# Mutating a minibinder against an Rrf2 family regulator

The target is an Rrf2 family transcriptional regulator from Candidatus Magasanikbacteria.

Target sequence: MFLINKQVDYAVQFLLVLASLPKKESLSLRIFSQNRNISFLFLQKIARALKAAGFIDASKGVRGGYFLKVDSQEITLKTVVEALEGKYNALACMKDSYDCPVTQLCLSKNVLSQVQMDILHTMEKYTLSKMATYK

Starting binder sequence: GEDEEEEDEIAFEEERKFSPEARARWREFEDLYEEFMDAEDDGESPEKIAAARRKARRMLRRLARSKDPALSRVAFRTGARLGLLYLDQ

The predicted pose of the binder on its target:
């Protein structure tokens, strides 16, 4: 499974559009769906996860739509991935709840743990505001 | 996993082929399902949440029985994925 999948891709696209909105404006999920030719139901799933993570909120009523709840500098690629997929683990034995039967003898855990940390650190550097600077 | 992602892609590709009439009926379901999700997220009473879910389910069942084969197929697959339709319901 790729760490950056279609769900993460669409979430980043949606968040980038929200970050570009003038103050007090919101974006209709259906308009975003139509403009990008993305399934509305799939986007509803994504929006629900991003709202639960505290990144966005919705205006209710006829003019309903989404807006960023936090500053774009407070959202990172790491936190978006975590909101949609859960915490990243390169190996099952790196999960907090996993009890590995060979923990003291596992030769690969140290180097793969470092690789995981490097990946997470890299993703954390990409704030939504930084991602918005790419053309 | 990958099997679930492939099912989402297949359903979406079929949606893009809807006639204007089928798309309008499908949009009606999408709006009802959004109302159900909003009721859950807003912490409405269990009775209100169940009523919204039944409304969405009834519309989806009607679409699954449509004479339009693309609409019927998408409705049935979506209903199975969302837990709104089962074979014996």
């Amino acid at each position: 499974m790729f760490l950056i999948n279609k769900q993460v891709d669409y979430a980043v696209q949606f968040l980038l559009v929200l970050a570009s909105l003038p103050k007090k404006e919101s974006l209709s999920l259906r308009i975003f769906s139509q403009n990008r030719n993305i399934s509305f139901l799939f986007l509803q799933k994504i929006a629900r996860a991003l709202k639960a993570a505290g990144f966005i909120d919705a205006s209710k009523g006829v003019r309903g739509g989404y807006f960023l709840k936090v500053d774009s500098q407070e959202i990172t690629l790491k936190t978006v991935v975590e909101a949609l997929e859960g915490k990243y683990n390169a190996l099952a034995c790196m999960k907090d709840s996993y009890d590995c039967p060979v923990t003291q003898l596992c030769l690969s855990k140290n180097v793969l743990s470092q690789v995981q940390m490097d990946i997470l650190h890299t993703m954390e550097k990409y704030t939504l505001s930084k991602m918005a600077t790419y053309k | 996993g990958e099997d679930e992602e492939e099912e989402d892609e297949i359903a979406f590709e079929e949606e893009r082929k809807f006639s204007p009439e089928a798309r309008a009926r499908w949009r009606e379901f999408e709006d009802l399902y959004e109302e159900f999700m909003d009721a859950e997220d807003d912490g409405e009473s269990p009775e209100k949440i169940a009523a919204a879910r039944r409304k969405a389910r009834r519309m989806l069942r009607r679409l699954a029985r449509s004479k339009d084969p693309a609409l019927s197929r998408v409705a049935f697959r979506t209903g199975a994925r969302l837990g709104l339709l089962y074979l014996d319901q």

Every structure and outcome described here is a computed prediction, and none is a laboratory measurement.

1. Mutating the binder's glutamate 15 to lysine likely gives a looser binder than the starting design. Glu15, in the first helix, only grazes the target's Ser39, and with lysine the complex has no reliable predicted arrangement. So faint a contact does not explain the loss, although reversing a charge can have effects beyond a residue's immediate neighbors.

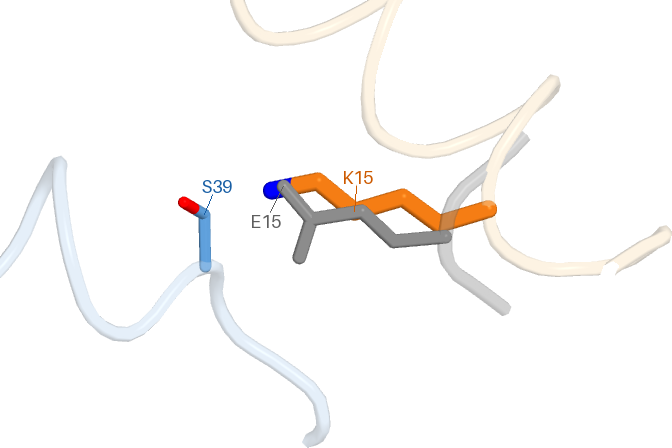
Glutamate 15 to lysine beside Ser39, with the old side chain in gray, the new one in orange and the target in blue. Only one of the repeated predictions is pictured each time, with dashes for its possible hydrogen bonds; the description keeps to bonds found in a majority of the models.

2. Changing phenylalanine 12 to glutamine likely leaves complex formation unaffected. Phe12, in the first helix, rests against the target loop formed by Asn37, Ile38 and Ser39. Glutamine only brushes these residues and the target's Tyr10, so an aromatic ring appears dispensable here. The starting design remains the running best.

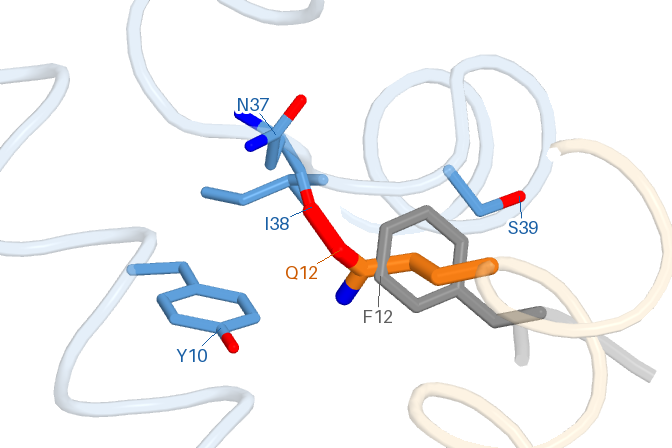
Phenylalanine 12 to glutamine, with the target's Tyr10, Asn37, Ile38 and Ser39.

3. The interaction made by the tryptophan 26 to leucine variant is predicted to lose strength against the running best. Trp26, in the second helix, has only marginal contact with the target's Leu41, yet the variant cannot be placed on the target with confidence. The large ring may support the binder's own fold, which a smaller leucine would do less well.

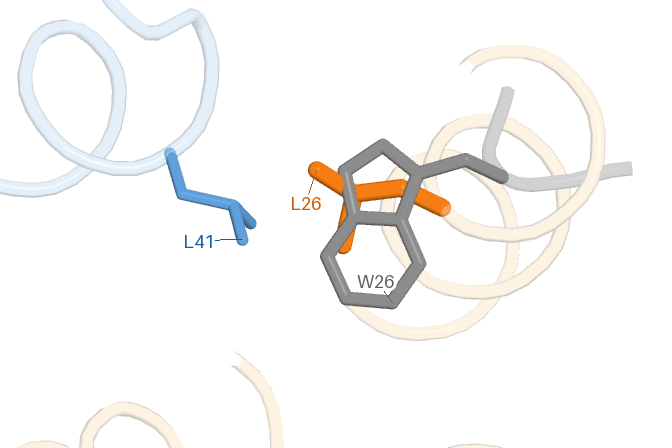
Tryptophan 26 to leucine, near the target's Leu41.

4. With glutamate 34 to glycine, the binder is expected to hold the target more firmly. Glu34, in the second helix, lies at the edge of the target's Phe40 and Gln44. Glycine keeps only a light touch on Gln44, while the binder's Glu5 gains packing against the target's Phe42. Removing a charged side chain that contributes little may let the surfaces settle together. This variant becomes the running best.

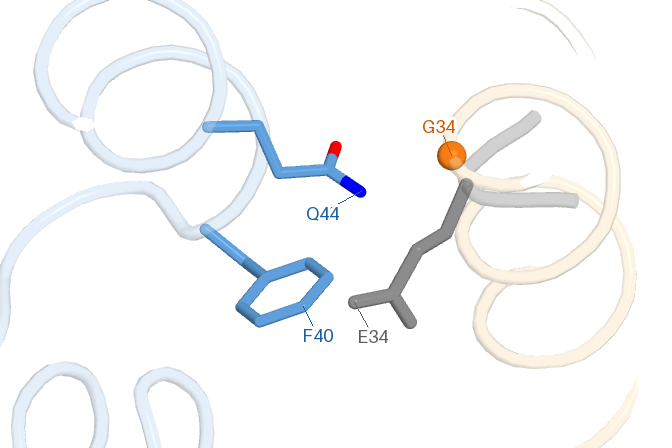
Glutamate 34 to glycine, with the target's Phe40 and Gln44.

5. Here phenylalanine 12 to asparagine is examined, and predicted binding is greatly diminished by it. Asparagine makes a hydrogen bond to the backbone of the target's Ser39 and packs there, but no longer covers Asn37 and Ile38. Elsewhere, the binder's Glu5 leaves the target's Phe42, and its Glu30 loses a backbone hydrogen bond with the target's Gln44. Since the longer glutamine is tolerated, asparagine may be too short to span this loop.

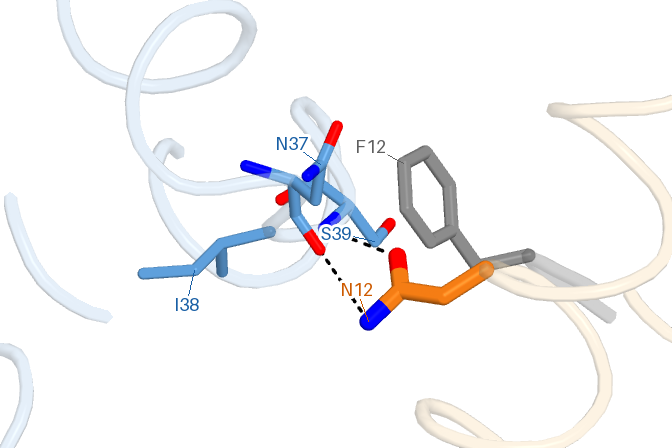
Phenylalanine 12 to asparagine, with the target's Asn37, Ile38 and Ser39.

6. With methionine 37 to leucine, the modelled hold of the binder on the target loosens. Met37, in the second helix, lies against the target's Gln44 and Arg48, whereas leucine reaches only Arg48. The backbone hydrogen bond between the binder's Glu30 and Gln44 also disappears. New packing of the binder's Glu2 and Tyr33 against the target's Met1 and Leu41, respectively, does not compensate. Methionine's long, flexible chain probably fits better than a branched one.

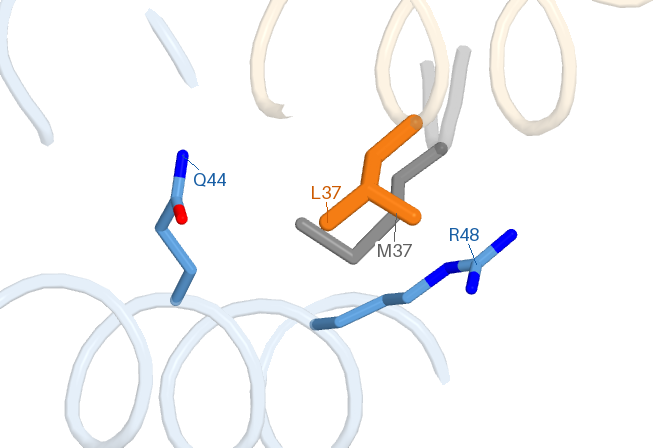
Methionine 37 to leucine, with the target's Gln44 and Arg48.

7. Mutating glutamate 5 to phenylalanine likely makes the binder looser than the running best. Glu5, early in the first helix, packs against the target's Asn5 and Phe42 and hydrogen bonds to Asn5 and the backbone of Gln7. Phenylalanine packs against Lys6 and Phe42 but cannot supply those bonds. They seem to be worth more than the relief of removing a negative charge near the target's Glu85. The binder's Arg81 also approaches the target's Lys45, a potentially repulsive pairing.

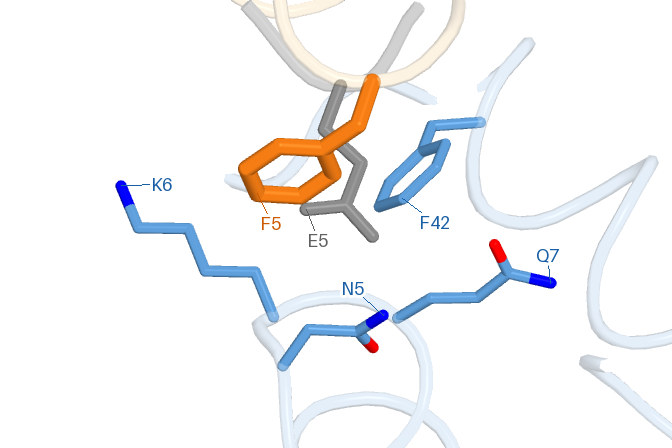
Glutamate 5 to phenylalanine, with the target's Asn5, Lys6, Gln7 and Phe42.

8. Together, phenylalanine 12 to glycine and arginine 81 to methionine likely disfavor complex formation by a wide margin. Glycine gives up the packing along the target's Asn37 to Ser39 loop and just skims Ser39. In the fourth helix, methionine loses Arg81's faint contact with the target's Leu41. The binder's Arg16 gains packing on the target's Asn37, but its Glu5 loses the hydrogen bond to the target's Asn5. Uncovering the loop is a plausible cause, although the two mutations cannot be separated.

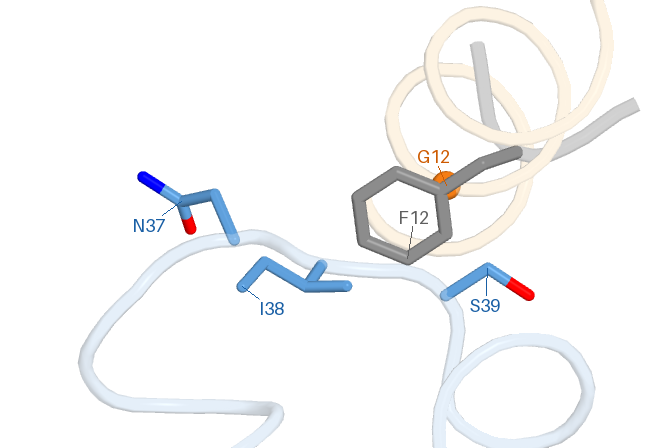
Phenylalanine 12 to glycine, with the target's Asn37, Ile38 and Ser39.

9. The variant combining glutamate 30 to tyrosine with methionine 37 to tyrosine is predicted to lose much of the strength of the running best. Both positions lie in the second helix. The binder's Glu30 forms a salt bridge with the target's Arg30, packs against Phe40 and Leu41, and has a backbone hydrogen bond with Gln44, while Met37 covers Gln44 and Arg48. With both tyrosines, no dependable binding geometry emerges. The lost charge, the added bulk or both could be responsible.

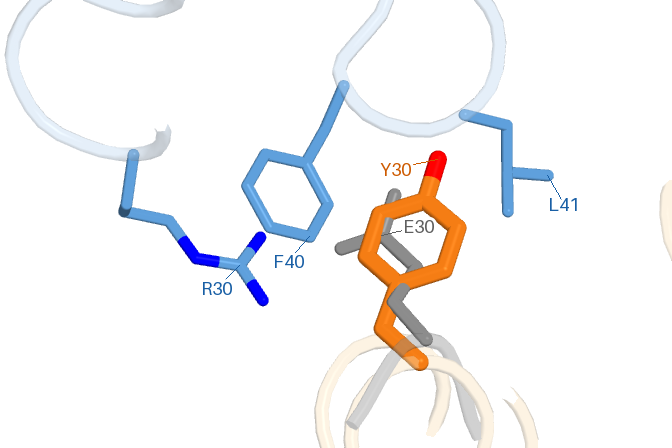
Glutamate 30 to tyrosine, with the variant laid onto the earlier design's pose beside the target's Arg30, Phe40 and Leu41.

10. With arginine 27 to glutamine and glutamate 30 to tyrosine, the binder is expected to hold the target far less firmly. Arg27, in the second helix, presses against the target's Arg30 despite their shared positive charge. Glutamine should remove that repulsion, yet the variant's placement is again uncertain. Tyrosine at position 30 is common to this variant and the previous one, which suggests that Glu30 matters, though it is never mutated alone.

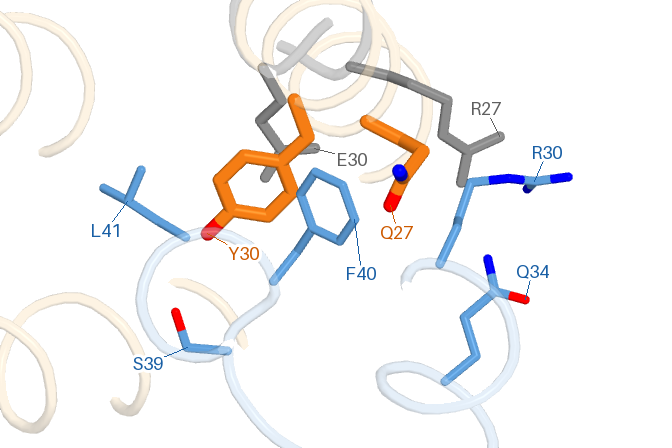
Glutamate 30 to tyrosine and arginine 27 to glutamine, with the target's Arg30, Gln34, Ser39, Phe40 and Leu41.

11. Here glutamate 9 to aspartate is examined, and predicted binding is essentially unaffected by it. Glu9, in the first helix, both packs against the target's Lys6 and forms a salt bridge with it. The shorter aspartate loses the packing but keeps the bridge, so charge seems to matter more than length. The running best retains Glu9.

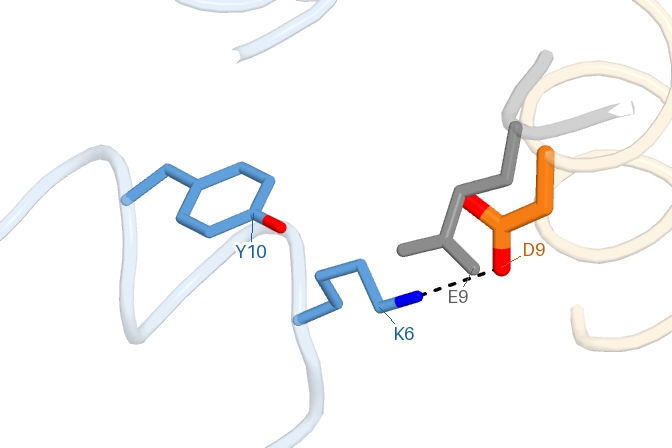
Glutamate 9 to aspartate, with the target's Lys6 and Tyr10.

12. With phenylalanine 12 to histidine and arginine 27 to glutamate, the modelled hold on the target tightens. Histidine preserves the packing along the target's Asn37, Ile38 and Ser39, and its polar ring adds hydrogen bonds to the side chain and backbone of Asn37. Glu27 still rests against the target's Arg30, now without a like-charge conflict, although no salt bridge appears. Either mutation could account for the gain, and both are carried into the new running best.

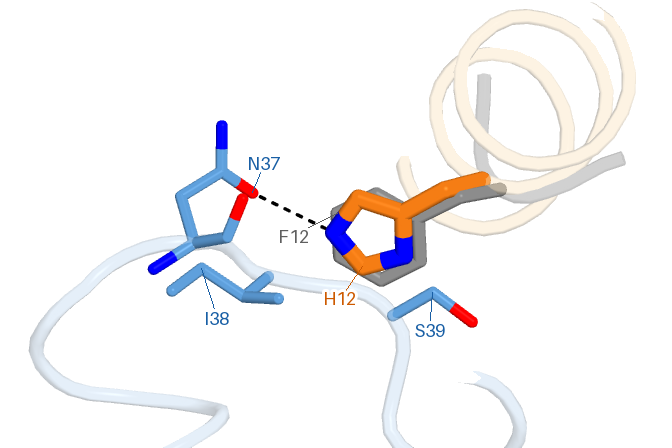
Phenylalanine 12 to histidine, with the target's Asn37, Ile38 and Ser39.

13. Changing aspartate 31 to asparagine likely makes the binder neither tighter nor looser than the running best. Asp31, in the second helix, forms salt bridges with the target's Arg30 and Arg63, and asparagine replaces them with a hydrogen bond to Arg30. A neutral partner may suffice because the binder's Glu27 and Glu30 already place negative charge nearby. Asp31 is retained.

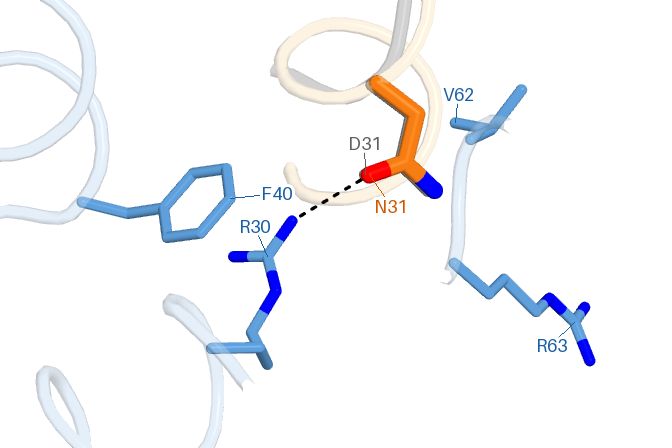
Aspartate 31 to asparagine, with the target's Arg30, Phe40, Val62 and Arg63.

14. Mutating arginine 16 to lysine likely leaves complex formation about as favorable as before. At this position in the first helix, either long, positive side chain only brushes the target's Asn37, which may explain the tolerance. The binder's Phe29 also loses its packing against the target's Leu41, without evident cost. The running best keeps Arg16.

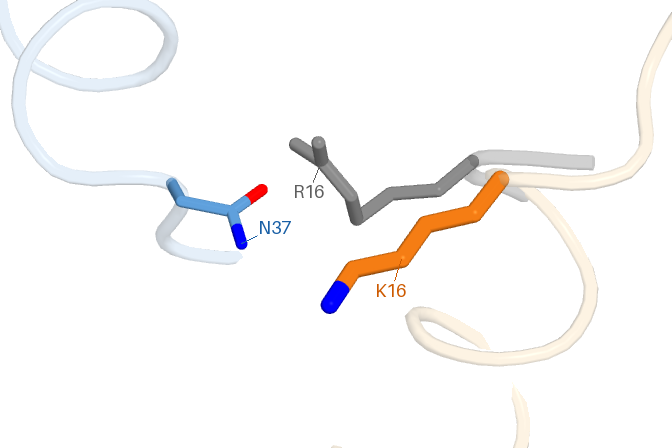
Arginine 16 to lysine, near the target's Asn37.

15. The interaction made by the phenylalanine 29 to tyrosine variant is predicted to be far weaker than that of the running best. Phe29, in the second helix, packs against the target's Leu41, whereas tyrosine scarcely reaches it. The target's Lys45 gains a salt bridge with the binder's Asp8, but also an unfavorable neighbor in the binder's Arg81. Because the previous variant loses the same packing harmlessly, that loss alone is an unlikely explanation. The added hydroxyl may fit poorly in nonpolar surroundings.

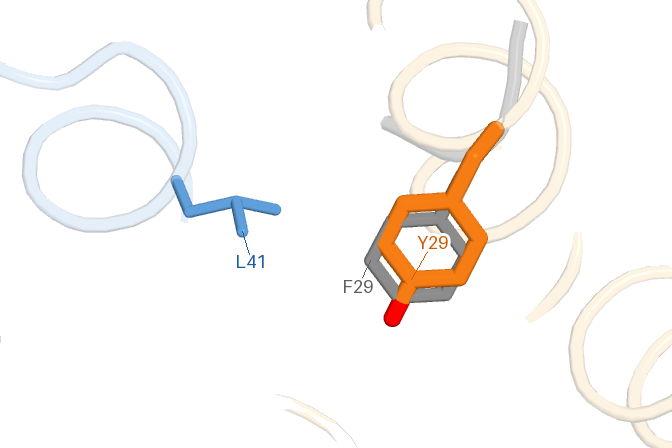
Phenylalanine 29 to tyrosine, beside the target's Leu41.

16. With aspartate 8 to tyrosine, the binder is expected to hold the target more firmly. Asp8, in the first helix, packs only against the target's Phe42, while tyrosine extends across Leu41, Phe42 and Lys45. A broad aromatic ring probably suits these hydrophobic residues and the hydrocarbon stem of the lysine better than a small carboxylate does. The mutation joins the running best.

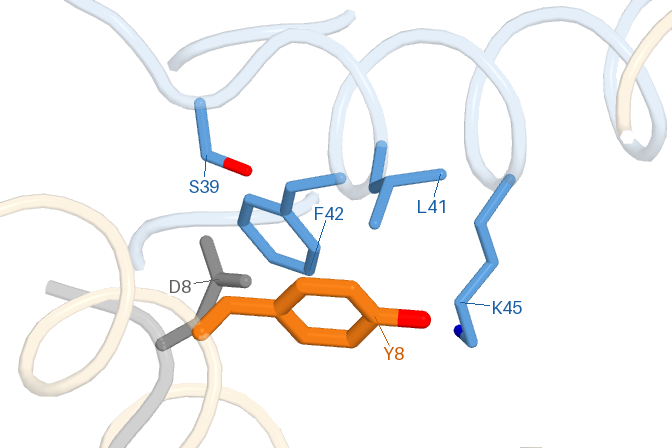
Aspartate 8 to tyrosine, with the target's Ser39, Leu41, Phe42 and Lys45.

17. Here alanine 11 to glutamate is examined, and predicted binding is largely unaffected by it. Neither side chain makes a lasting contact with the target from this position in the first helix, so the added charge probably has little to act on. The binder's Tyr33 gains packing against the target's Leu41 without a clear benefit, and Ala11 stays.

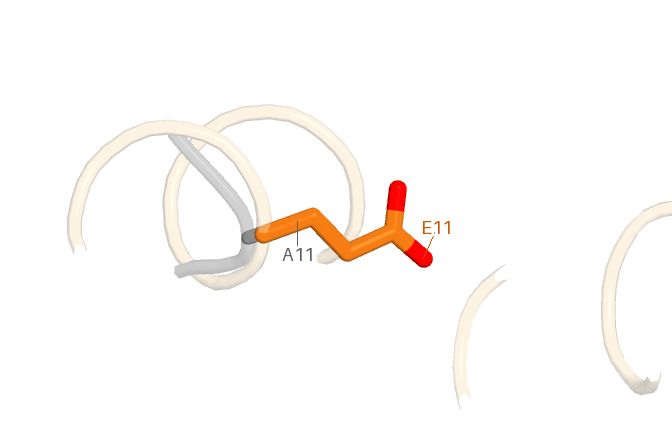
Alanine 11 to glutamate, with no target residue close enough to be drawn.

18. With arginine 16 to proline, the modelled hold on the target loosens sharply. In the current running best, Arg16 packs against the target's Asn37. Proline loses that contact, and the binder shifts. Its Glu13 and Glu15 find new contacts with the target's Ser39, Ser33 and Ile38, but Glu4 loses its salt bridge to the target's Lys45 and Glu5 its packing on the target's Asn5. Proline lacks the backbone amide hydrogen that a helix uses, so it probably distorts the first helix where lysine does not.

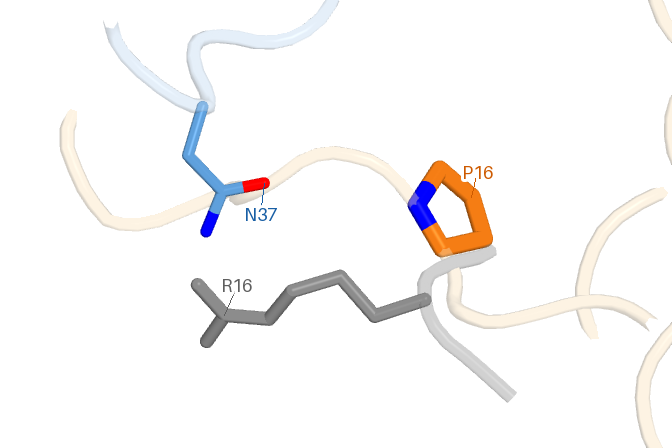
Arginine 16 to proline, near the target's Asn37.

The best design overall is variant 16, which carries aspartate 8 to tyrosine, phenylalanine 12 to histidine, arginine 27 to glutamate and glutamate 34 to glycine. Its interface is modelled with confidence, and it is predicted to bind far better than the starting design.

Final binder sequence: GEDEEEEYEIAHEEERKFSPEARARWEEFEDLYGEFMDAEDDGESPEKIAAARRKARRMLRRLARSKDPALSRVAFRTGARLGLLYLDQ

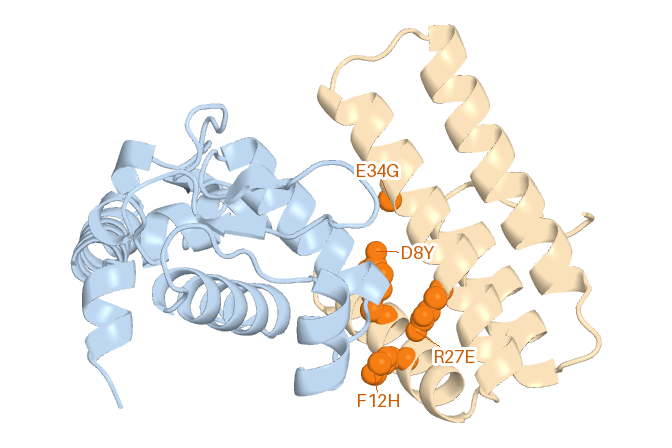
The whole final complex, with the target in pale blue, the binder in pale orange and the side chains that differ from the start as orange spheres.

Against this target, the predictions favor a binder that covers a hydrophobic patch and meets the surrounding positive charges with acidic residues. The target's Leu41 and Phe42 are well served by tyrosine at binder position 8, with phenylalanine at 29 also against Leu41. The loop from Asn37 to Ser39 calls for a side chain with enough reach at position 12, where histidine provides both packing and hydrogen bonds. Glutamate at 5 suits the polar groups of the target's Asn5 and Gln7, and methionine at 37 spans its Gln44 and Arg48.

The favored design sets Glu27, Glu30 and Asp31 around the target's Arg30, although asparagine also serves at 31. Either acidic residue at position 9 pairs with the target's Lys6. The binder's Glu4 meets Lys45, its Glu40 and Asp41 meet Arg48, and its Asp42 meets Lys51, though these pairs are not tested by mutation. Glycine is preferred to glutamate at 34, and tryptophan to leucine at 26.

The predictions argue against short side chains at 12, phenylalanine at 5, lysine at 15, proline at 16, tyrosine at 29 and leucine at 37. Tyrosine at 30 is also best avoided, although the evidence comes only from paired mutations.